# Fitting a helical minibinder to ribosomal protein S18-alanine N-acetyltransferase

The site on this bacterial ribosomal protein S18-alanine N-acetyltransferase posed a problem of mixed chemistry. Aromatic and aliphatic side chains lay among glutamates, an aspartate and several arginines, so a binder had to cover greasy surface without leaving nearby charges stranded. All structures and binding outcomes described here were computed, and none was measured.

Target sequence: MTSIINVTPQNQDVHLDRILTIETLSFTSPWSPNAFAEEVRNPISRLWVLVVNKALMGYICFWMFDTEIQVLNIAVHPKARGRGFAEHLLAKMIESGMSKGIHQVWLEVRLSNLAAQGLYRKLGFEEVGRRPRYYKDTNEDAIVMSLTLSEGIIQRRVAN

Starting binder: MESALEMLYRLKKYLKLFFERKLAWMRLMGASEEAIKEAERRYEEHMKIVEELIKRREARNARQ

Predicted complex (target, then binder):
Amino acid sequence: MTSIINVTPQNQDVHLDRILTIETLSFTSPWSPNAFAEEVRNPISRLWVLVVNKALMGYICFWMFDTEIQVLNIAVHPKARGRGFAEHLLAKMIESGMSKGIHQVWLEVRLSNLAAQGLYRKLGFEEVGRRPRYYKDTNEDAIVMSLTLSEGIIQRRVAN
Amino acid sequence: MESALEMLYRLKKYLKLFFERKLAWMRLMGASEEAIKEAERRYEEHMKIVEELIKRREARNARQ
């Protein structure tokens, strides 16, 4: 059974330890426990977990307000990568945004993260700019990517 | 449990951050000055509403 669950103040104790485990395994500068807790209390934020057969496989954190989504964080457990879970989380976020009148999705990705860049391009994201020396741990540029969700003209669709 | 006033202050904080990021990205992609001004107007409109709600809630609490 596959499900996406919104993390709320009421259910966060069930999910946060597993999220933090994946975060620490995935990033050299991981978010703190408090950073995730702040997003759970943030009224424009969504923190979703992907659960498969009761195992937490990954998560996405994004802000949604007005006509835009801003993706802040996405990760999949290292042992679960290559199975389409990150794509599934992104596709569900995009589907949700379209139903709520979102026109634009924004994200930032490391210049060196070619796998994530490839996934974003597959989903229809395009590079729109670069922020020099954005990532302070490596002094690496960020690529800013954007996906336009237009009324009446559909961007390249993501197949399940 | 977070109060309504606490939630409004969080909303004010995060709307500021949301629109700062939006404007930075719009400038980076070369959005027109007209588009930038419209985005700024929308931000000011949203913030005015949130600030009015905060003022009303604070006035109500002070009467109790």

The 64-residue binder made most of its contacts through its first helix. At one end of the interface, its Arg10 and Tyr14 met target Glu38. In the middle, its Phe18 lay against target Ile44, Trp63 and Phe65, and farther along its Trp25 reached target Trp106 and Glu108. From the second helix, binder Arg42 paired with target Asp66. Every mutation below was made in the binder, and each variant was compared with the parent sequence, meaning the best design up to that point.

## 1. Position 22

Changing Lys22 to Asn made the modelled interaction much weaker. The lysine had lain along target Glu68 and formed a salt bridge with it, whereas the variant could not be placed reliably. Asparagine is shorter and neutral, so lost reach and charge were a likely cause.

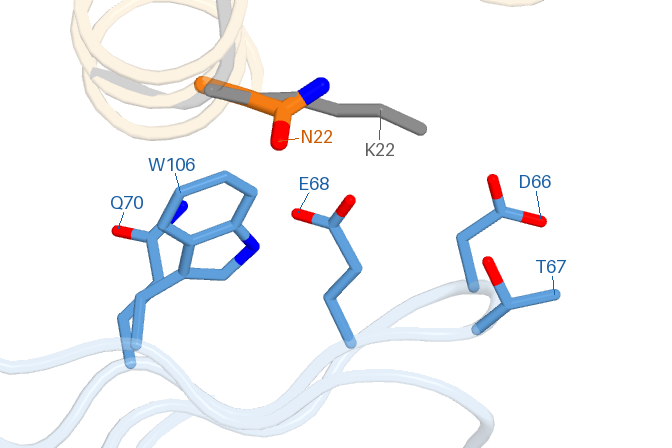
Lys22 to Asn near target Asp66, Thr67 and Glu68, overlaid on the parent's pose, with the old side chain gray, the new one orange and target residues blue. Throughout, dashed lines are the polar contacts of just the one model drawn; some don't hold up in repeat predictions, and the text doesn't count them.

## 2. Positions 10, 17 and 18

Together, Arg10 to Ile, Leu17 to Gln and Phe18 to Met had a strongly negative predicted effect. No dependable binding arrangement emerged. Isoleucine could not reproduce the salt bridge to target Glu38, glutamine brought polarity where leucine had covered target Trp63, and methionine lacked the ring that had spanned the central patch. Any of these could have been responsible.

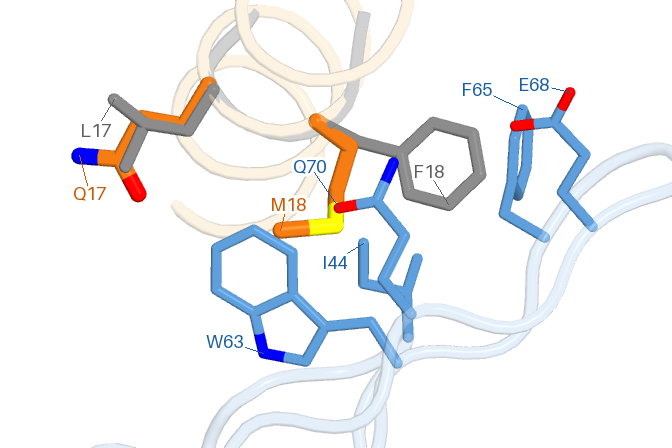
Phe18 to Met and Leu17 to Gln, overlaid on the parent's pose near target Ile44, Trp63 and Phe65.

## 3. Position 14

With Tyr14 to Asp, the modelled interaction weakened sharply. Tyrosine had hydrogen-bonded to target Glu38 while resting against target Asn42, Ile44 and Trp63. The variant's position was uncertain, but a short acid would probably both uncover that surface and repel the glutamate.

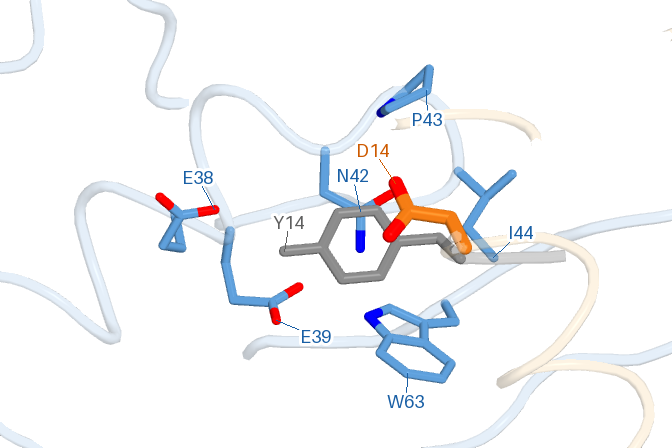
Tyr14 to Asp, overlaid on the parent's pose among target Glu38, Asn42, Ile44 and Trp63.

## 4. Positions 2 and 28

Combining Glu2 to Asp with Leu28 to Val strengthened the modelled interaction. Binder Glu2 had only grazed target Arg41, and the aspartate made no lasting contact. Leu28 had touched target Gly129, Arg130 and Val144; valine met Gly129 and Arg131, while binder Met29 gained contact with target Val128. A smaller side chain may have let the helix settle against this strand, though neither mutation was tested alone. Both entered the parent sequence.

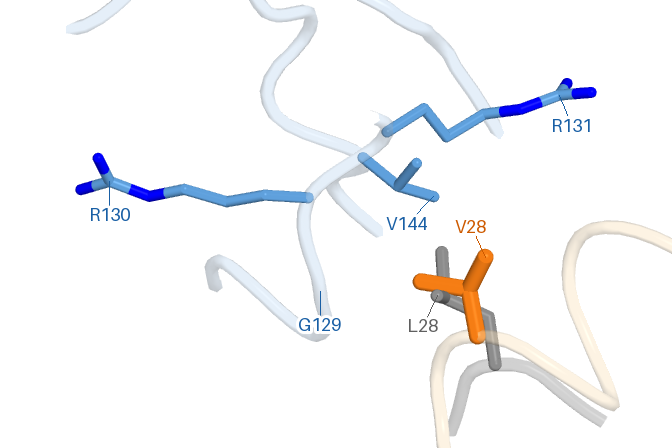
Leu28 to Val beside target Gly129, Arg130, Arg131 and Val144.

## 5. Positions 10, 17 and 18

For Arg10 to Tyr, Leu17 to Met and Phe18 to Pro, the predicted effect was heavily negative. The complex had no trustworthy geometry. Proline removed the central ring and, lacking a backbone NH, probably disturbed the helix. The charge that paired with target Glu38 and the leucine on target Trp63 were replaced too, so the cause remained ambiguous.

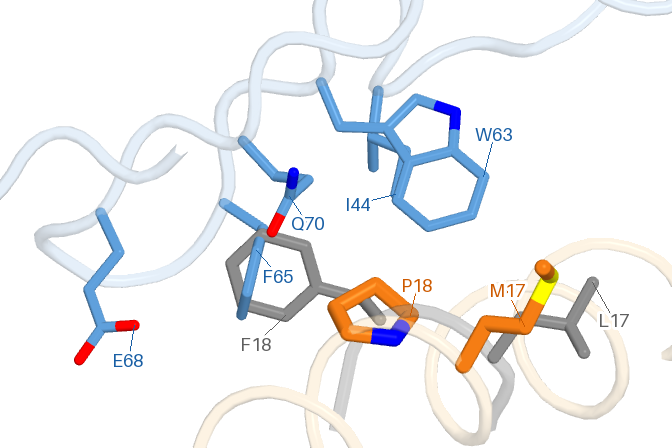
Phe18 to Pro and Leu17 to Met near target Ile44, Trp63 and Phe65.

## 6. Positions 18, 22 and 24

The variant with Phe18 to His, Lys22 to Gln and Ala24 to Ile had a far weaker modelled interaction. Its placement was unreliable. Histidine offered the hydrophobic patch a smaller, more polar ring, glutamine could not form a salt bridge with target Glu68, and isoleucine added bulk where alanine had just brushed target Arg131.

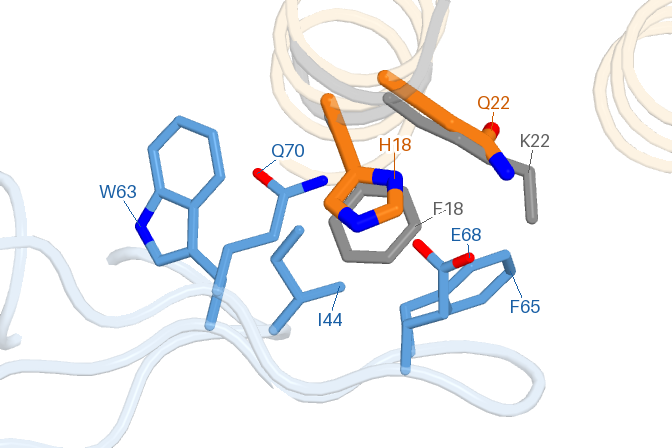
Phe18 to His and Lys22 to Gln, overlaid on the parent's pose near target Trp63, Phe65 and Glu68.

## 7. Position 29

On its own, Met29 to Ala had a positive predicted effect. Alanine still touched target Trp106 and Val128, just as methionine had. Elsewhere, binder Tyr14 gained packing against target Glu38, and binder Arg21 shifted its packing from target Trp63 to Gln70. A methyl group apparently sufficed, perhaps because it fitted more easily and favors helix formation. Ala29 was carried forward.

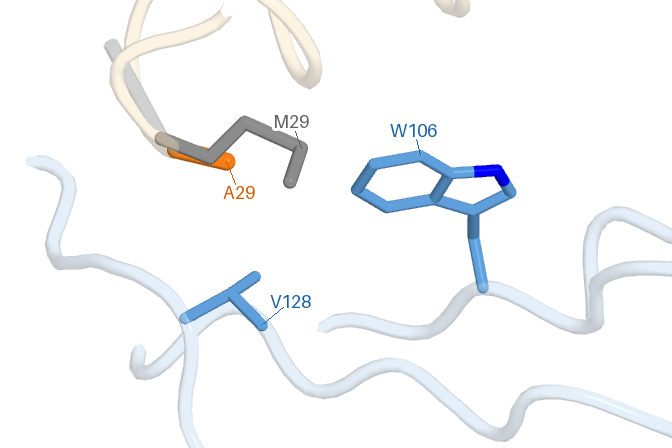
Met29 to Ala next to target Trp106 and Val128.

## 8. Positions 10, 15 and 18

Introducing Arg10 to Asp, Leu15 to Tyr and Phe18 to Trp left the modelled interaction much weaker. The larger rings did reach more of the target, with binder Tyr15 adding Ile44 and binder Trp18 adding Asp66. However, the salt bridge to target Glu38 disappeared, as did binder Tyr14's hydrogen bond to it, and binder Phe19 left target Phe65. Charge reversal near the glutamate or crowding in the middle may have outweighed the extra coverage.

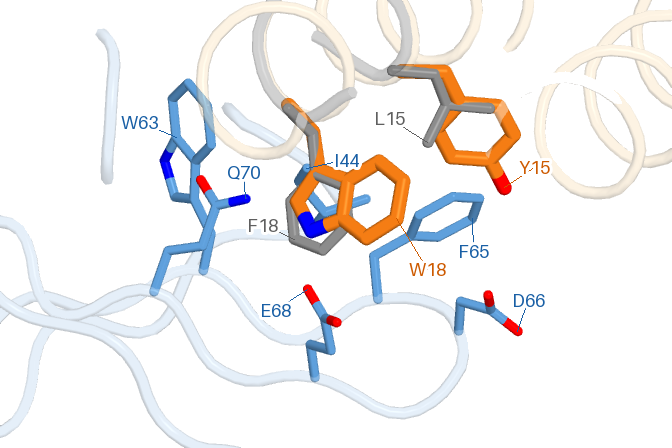
Phe18 to Trp and Leu15 to Tyr beside target Ile44, Trp63, Phe65 and Asp66.

## 9. Positions 11 and 14

Leu11 to Gly with Tyr14 to Pro produced a large negative predicted effect. Glycine hardly reached target Pro43, which leucine had covered. Proline kept target Asn42 and Ile44 but lost Glu38 and Trp63, and binder Arg10's salt bridge went as well. Both new residues tend to destabilize helices, which may have compounded the losses.

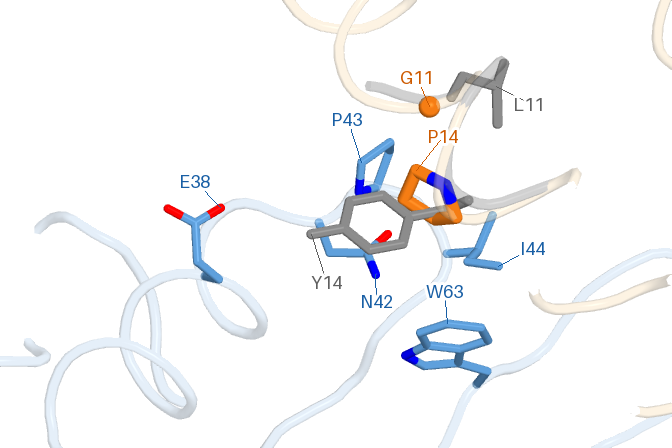
Tyr14 to Pro and Leu11 to Gly near target Glu38, Pro43, Ile44 and Trp63.

## 10. Positions 14 and 25

The modelled interaction got weaker with Tyr14 to His and Trp25 to Val. Histidine hydrogen-bonded to target Asn42 but no longer reached Glu38 or Trp63. Valine retained target Trp106 while giving up Gln70, Val144 and the hydrogen bond to Glu108. A salt bridge from binder Arg21 to target Glu108 appeared, but evidently did not compensate.

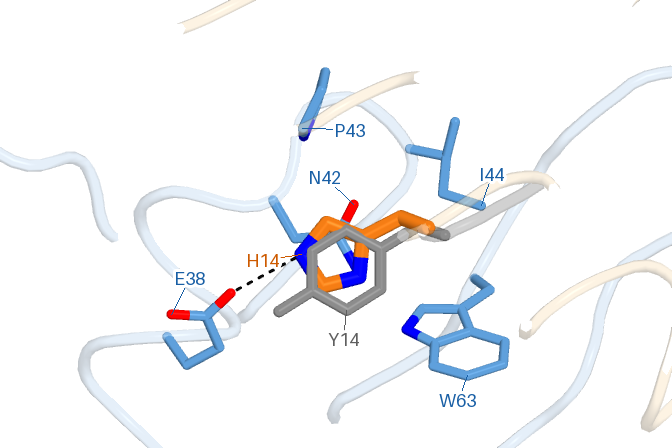
Tyr14 to His among target Glu38, Asn42, Ile44 and Trp63.

## 11. Positions 18 and 28

Pairing Phe18 to Asn with Val28 to Tyr greatly weakened the modelled interaction. No convincing complex was predicted. A small amide was probably poor cover for target Ile44, Trp63 and Phe65, and tyrosine may have been too bulky beside target Gly129.

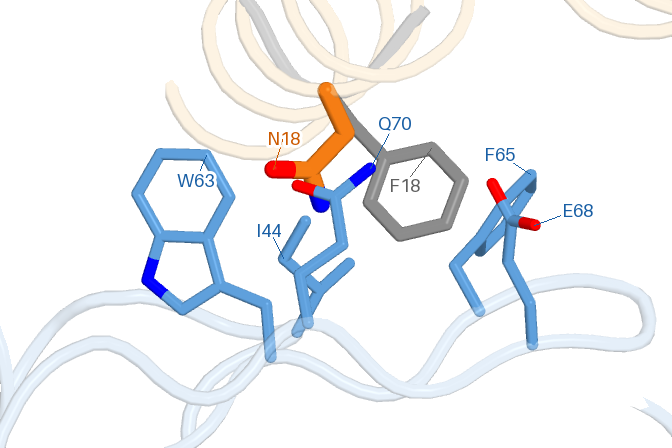
Phe18 to Asn, overlaid on the parent's pose near target Ile44, Trp63 and Phe65.

## 12. Position 28

Val28 to His had a negative predicted effect. Histidine hydrogen-bonded to the backbone of target Arg130 and touched Arg131, but abandoned Gly129 and Val144. Binder Ala29 also lost target Trp106. This suggested that a close nonpolar fit was worth more here than an added hydrogen bond.

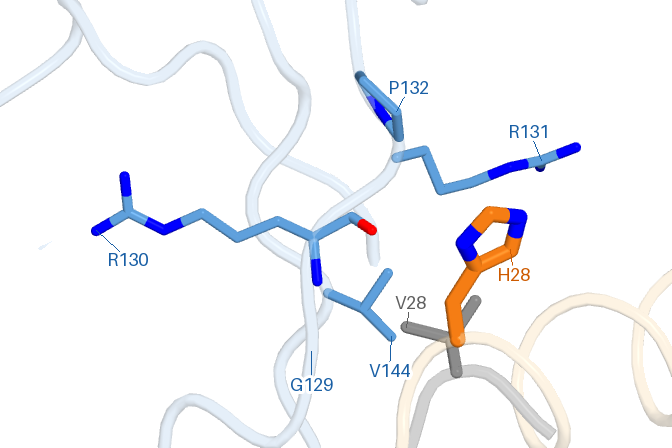
Val28 to His beside target Gly129, Arg130, Arg131 and Val144.

## 13. Positions 11, 18 and 25

With Leu11 to Phe, Phe18 to Ile and Trp25 to Phe, the modelled interaction became far weaker. Binder Phe11 extended from target Pro43 onto Ile44 and Phe65. Isoleucine kept the hydrophobic patch but lost side-chain packing with target Glu68 and Gln70. Binder Phe25 retained the old neighbors and added target Leu107, but could not hydrogen-bond to Glu108. With gains as well as losses, the contacts did not fully explain so large a drop.

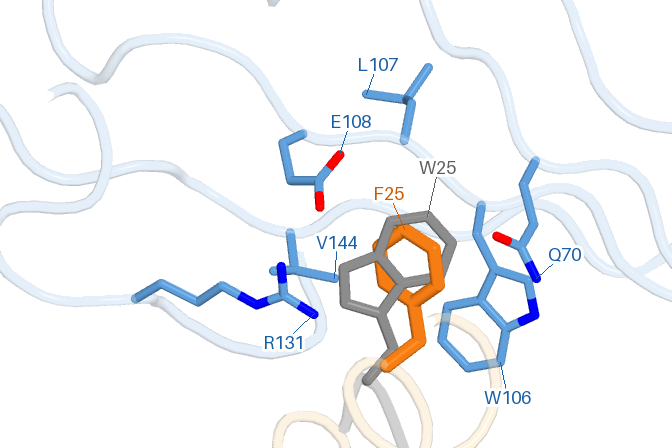
Trp25 to Phe among target Gln70, Trp106, Leu107, Glu108 and Val144.

## 14. Position 15

The predicted effect of Leu15 to Arg was strongly negative. Both side chains touched target Phe65, so the contacts alone gave no explanation. One possibility was the cost of partly burying a charge against hydrophobic surface.

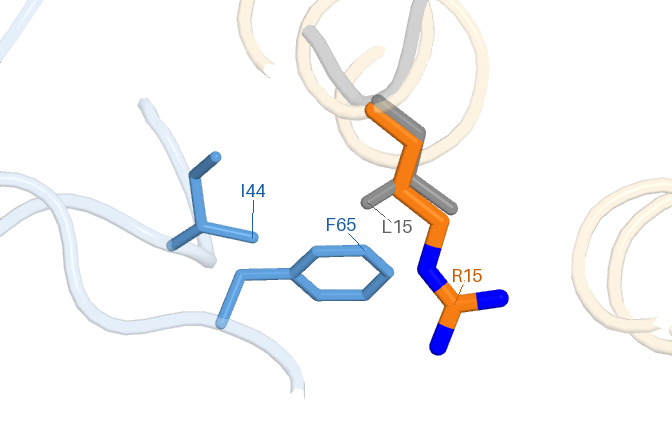
Leu15 to Arg near target Ile44 and Phe65.

## 15. Positions 10, 18 and 42

Arg10 to Met, Phe18 to Tyr and Arg42 to His together weakened the modelled interaction. Tyrosine kept most of the central packing and hydrogen-bonded to the backbone of target Phe65. Methionine lost the salt bridge to target Glu38, although binder Lys13 formed one instead. Histidine reduced the salt bridge with target Asp66 to a hydrogen bond. Losing the arginines was a plausible cause, but the tyrosine's effect could not be separated.

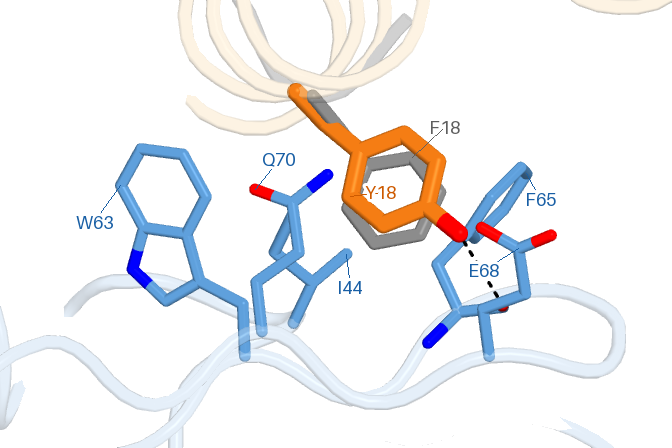
Phe18 to Tyr among target Ile44, Trp63, Phe65 and Gln70.

## 16. Positions 14, 21 and 22

A much weaker modelled interaction followed from Tyr14 to Ile, Arg21 to Asp and Lys22 to Leu. The binder's location was left in doubt. Isoleucine had no hydroxyl for target Glu38, aspartate replaced the arginine that had hydrogen-bonded to target Gln70, and leucine offered no charge to target Glu68. The added acid may also have been repelled by target Glu108.

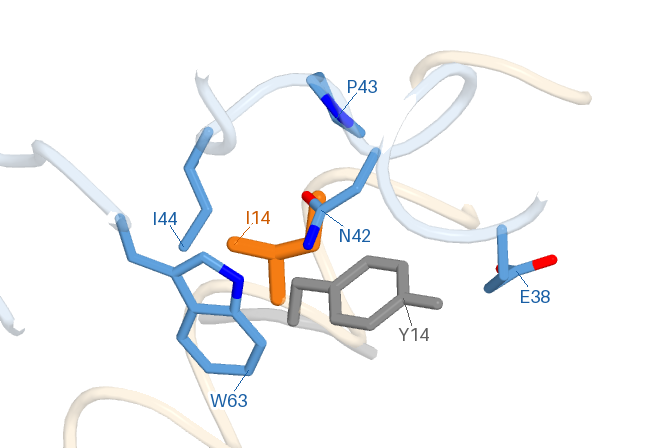
Tyr14 to Ile, overlaid on the parent's pose near target Glu38, Ile44 and Trp63.

## 17. Position 7

Met7 to Ile left the modelled interaction essentially unchanged. Methionine had rested against target Pro43, which isoleucine only skimmed, so this peripheral contact seemed to matter little. The parent sequence kept Met7.

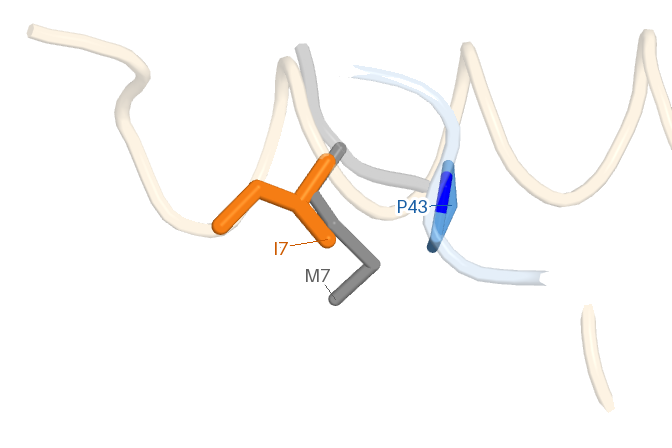
Met7 to Ile beside target Pro43.

## 18. Positions 15, 24 and 25

Taken together, Leu15 to Val, Ala24 to Asp and Trp25 to Asn had a positive predicted effect. Valine preserved the nonpolar contact with target Phe65. Aspartate turned a marginal contact with target Arg131 into a salt bridge. Asparagine hydrogen-bonded to that same arginine and stayed against target Trp106, while releasing Gln70, Glu108 and Val144.

Binder Arg21 exchanged its hydrogen bond to target Gln70 for a salt bridge with Glu108. Binder Lys13 paired with target Glu38, while binder Lys22 lost its salt bridge to Glu68. The polar network around target Arg131 may have repaid the loss of the large indole, though no mutation could be credited individually. All three joined the parent sequence.

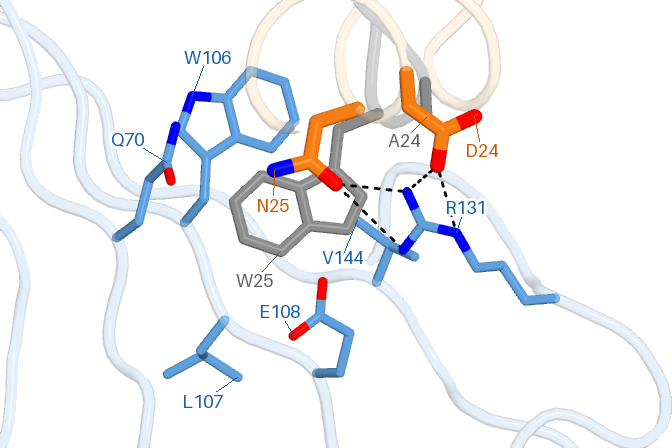
Trp25 to Asn and Ala24 to Asp near target Trp106, Glu108 and Arg131.

## 19. Positions 24 and 42

When Asp24 to His was combined with Arg42 to Met, the modelled interaction got much weaker. Histidine still hydrogen-bonded to target Arg131, but the salt bridge was gone, and methionine scarcely met target Asp66. Binder Tyr14 also lost contact with target Trp63. Removing the charge pairs was a likely cause, though their separate contributions were unknown.

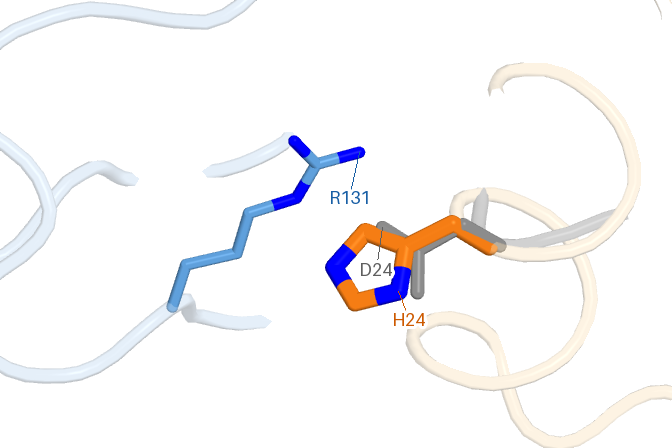
Asp24 to His beside target Arg131.

## What the predictions favored

The best design was variant 18, with a confidently modelled interface and a far stronger predicted interaction than the starting binder. It carried Glu2 to Asp, Leu15 to Val, Ala24 to Asp, Trp25 to Asn, Leu28 to Val and Met29 to Ala.

Final binder: MDSALEMLYRLKKYVKLFFERKLDNMRVAGASEEAIKEAERRYEEHMKIVEELIKRREARNARQ

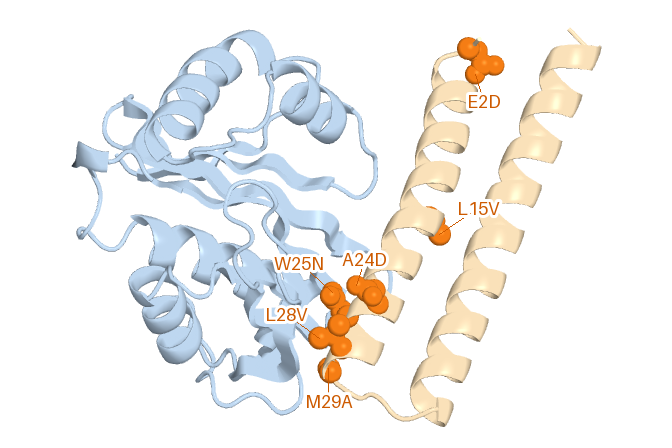
The final complex, with the target pale blue, the binder pale orange and side chains that differ from the start shown as orange spheres.

At the center, the predictions favored binder Tyr14, which joined packing on target Ile44 and Trp63 to a hydrogen bond with Glu38, and binder Phe18 across target Ile44, Trp63 and Phe65. Every variant that replaced either fared worse, although Phe18 was never changed alone. Aliphatic residues at binder positions 11, 15 and 17 flanked these rings.

Around that center, the models favored complementary charges. Binder Arg10 and Lys13 paired with target Glu38, binder Arg21 with target Glu108, and binder Arg42 with target Asp66. Binder Lys22, whose replacement alone was very costly, ended up paired with target Asp66 while lying along Glu68. Target Arg131 was met by an acid at binder position 24 and a small amide at 25. Compact nonpolar residues suited binder positions 28 and 29, against the target strand carrying Val128 and Gly129.

The predictions argued against an acid at binder position 14, arginine at 15, a short neutral residue at 22 and rings at 28. Variants that put proline or glycine in the contact helix, or stripped charges from the rim, also fared poorly, and wider contact did not by itself improve predicted binding.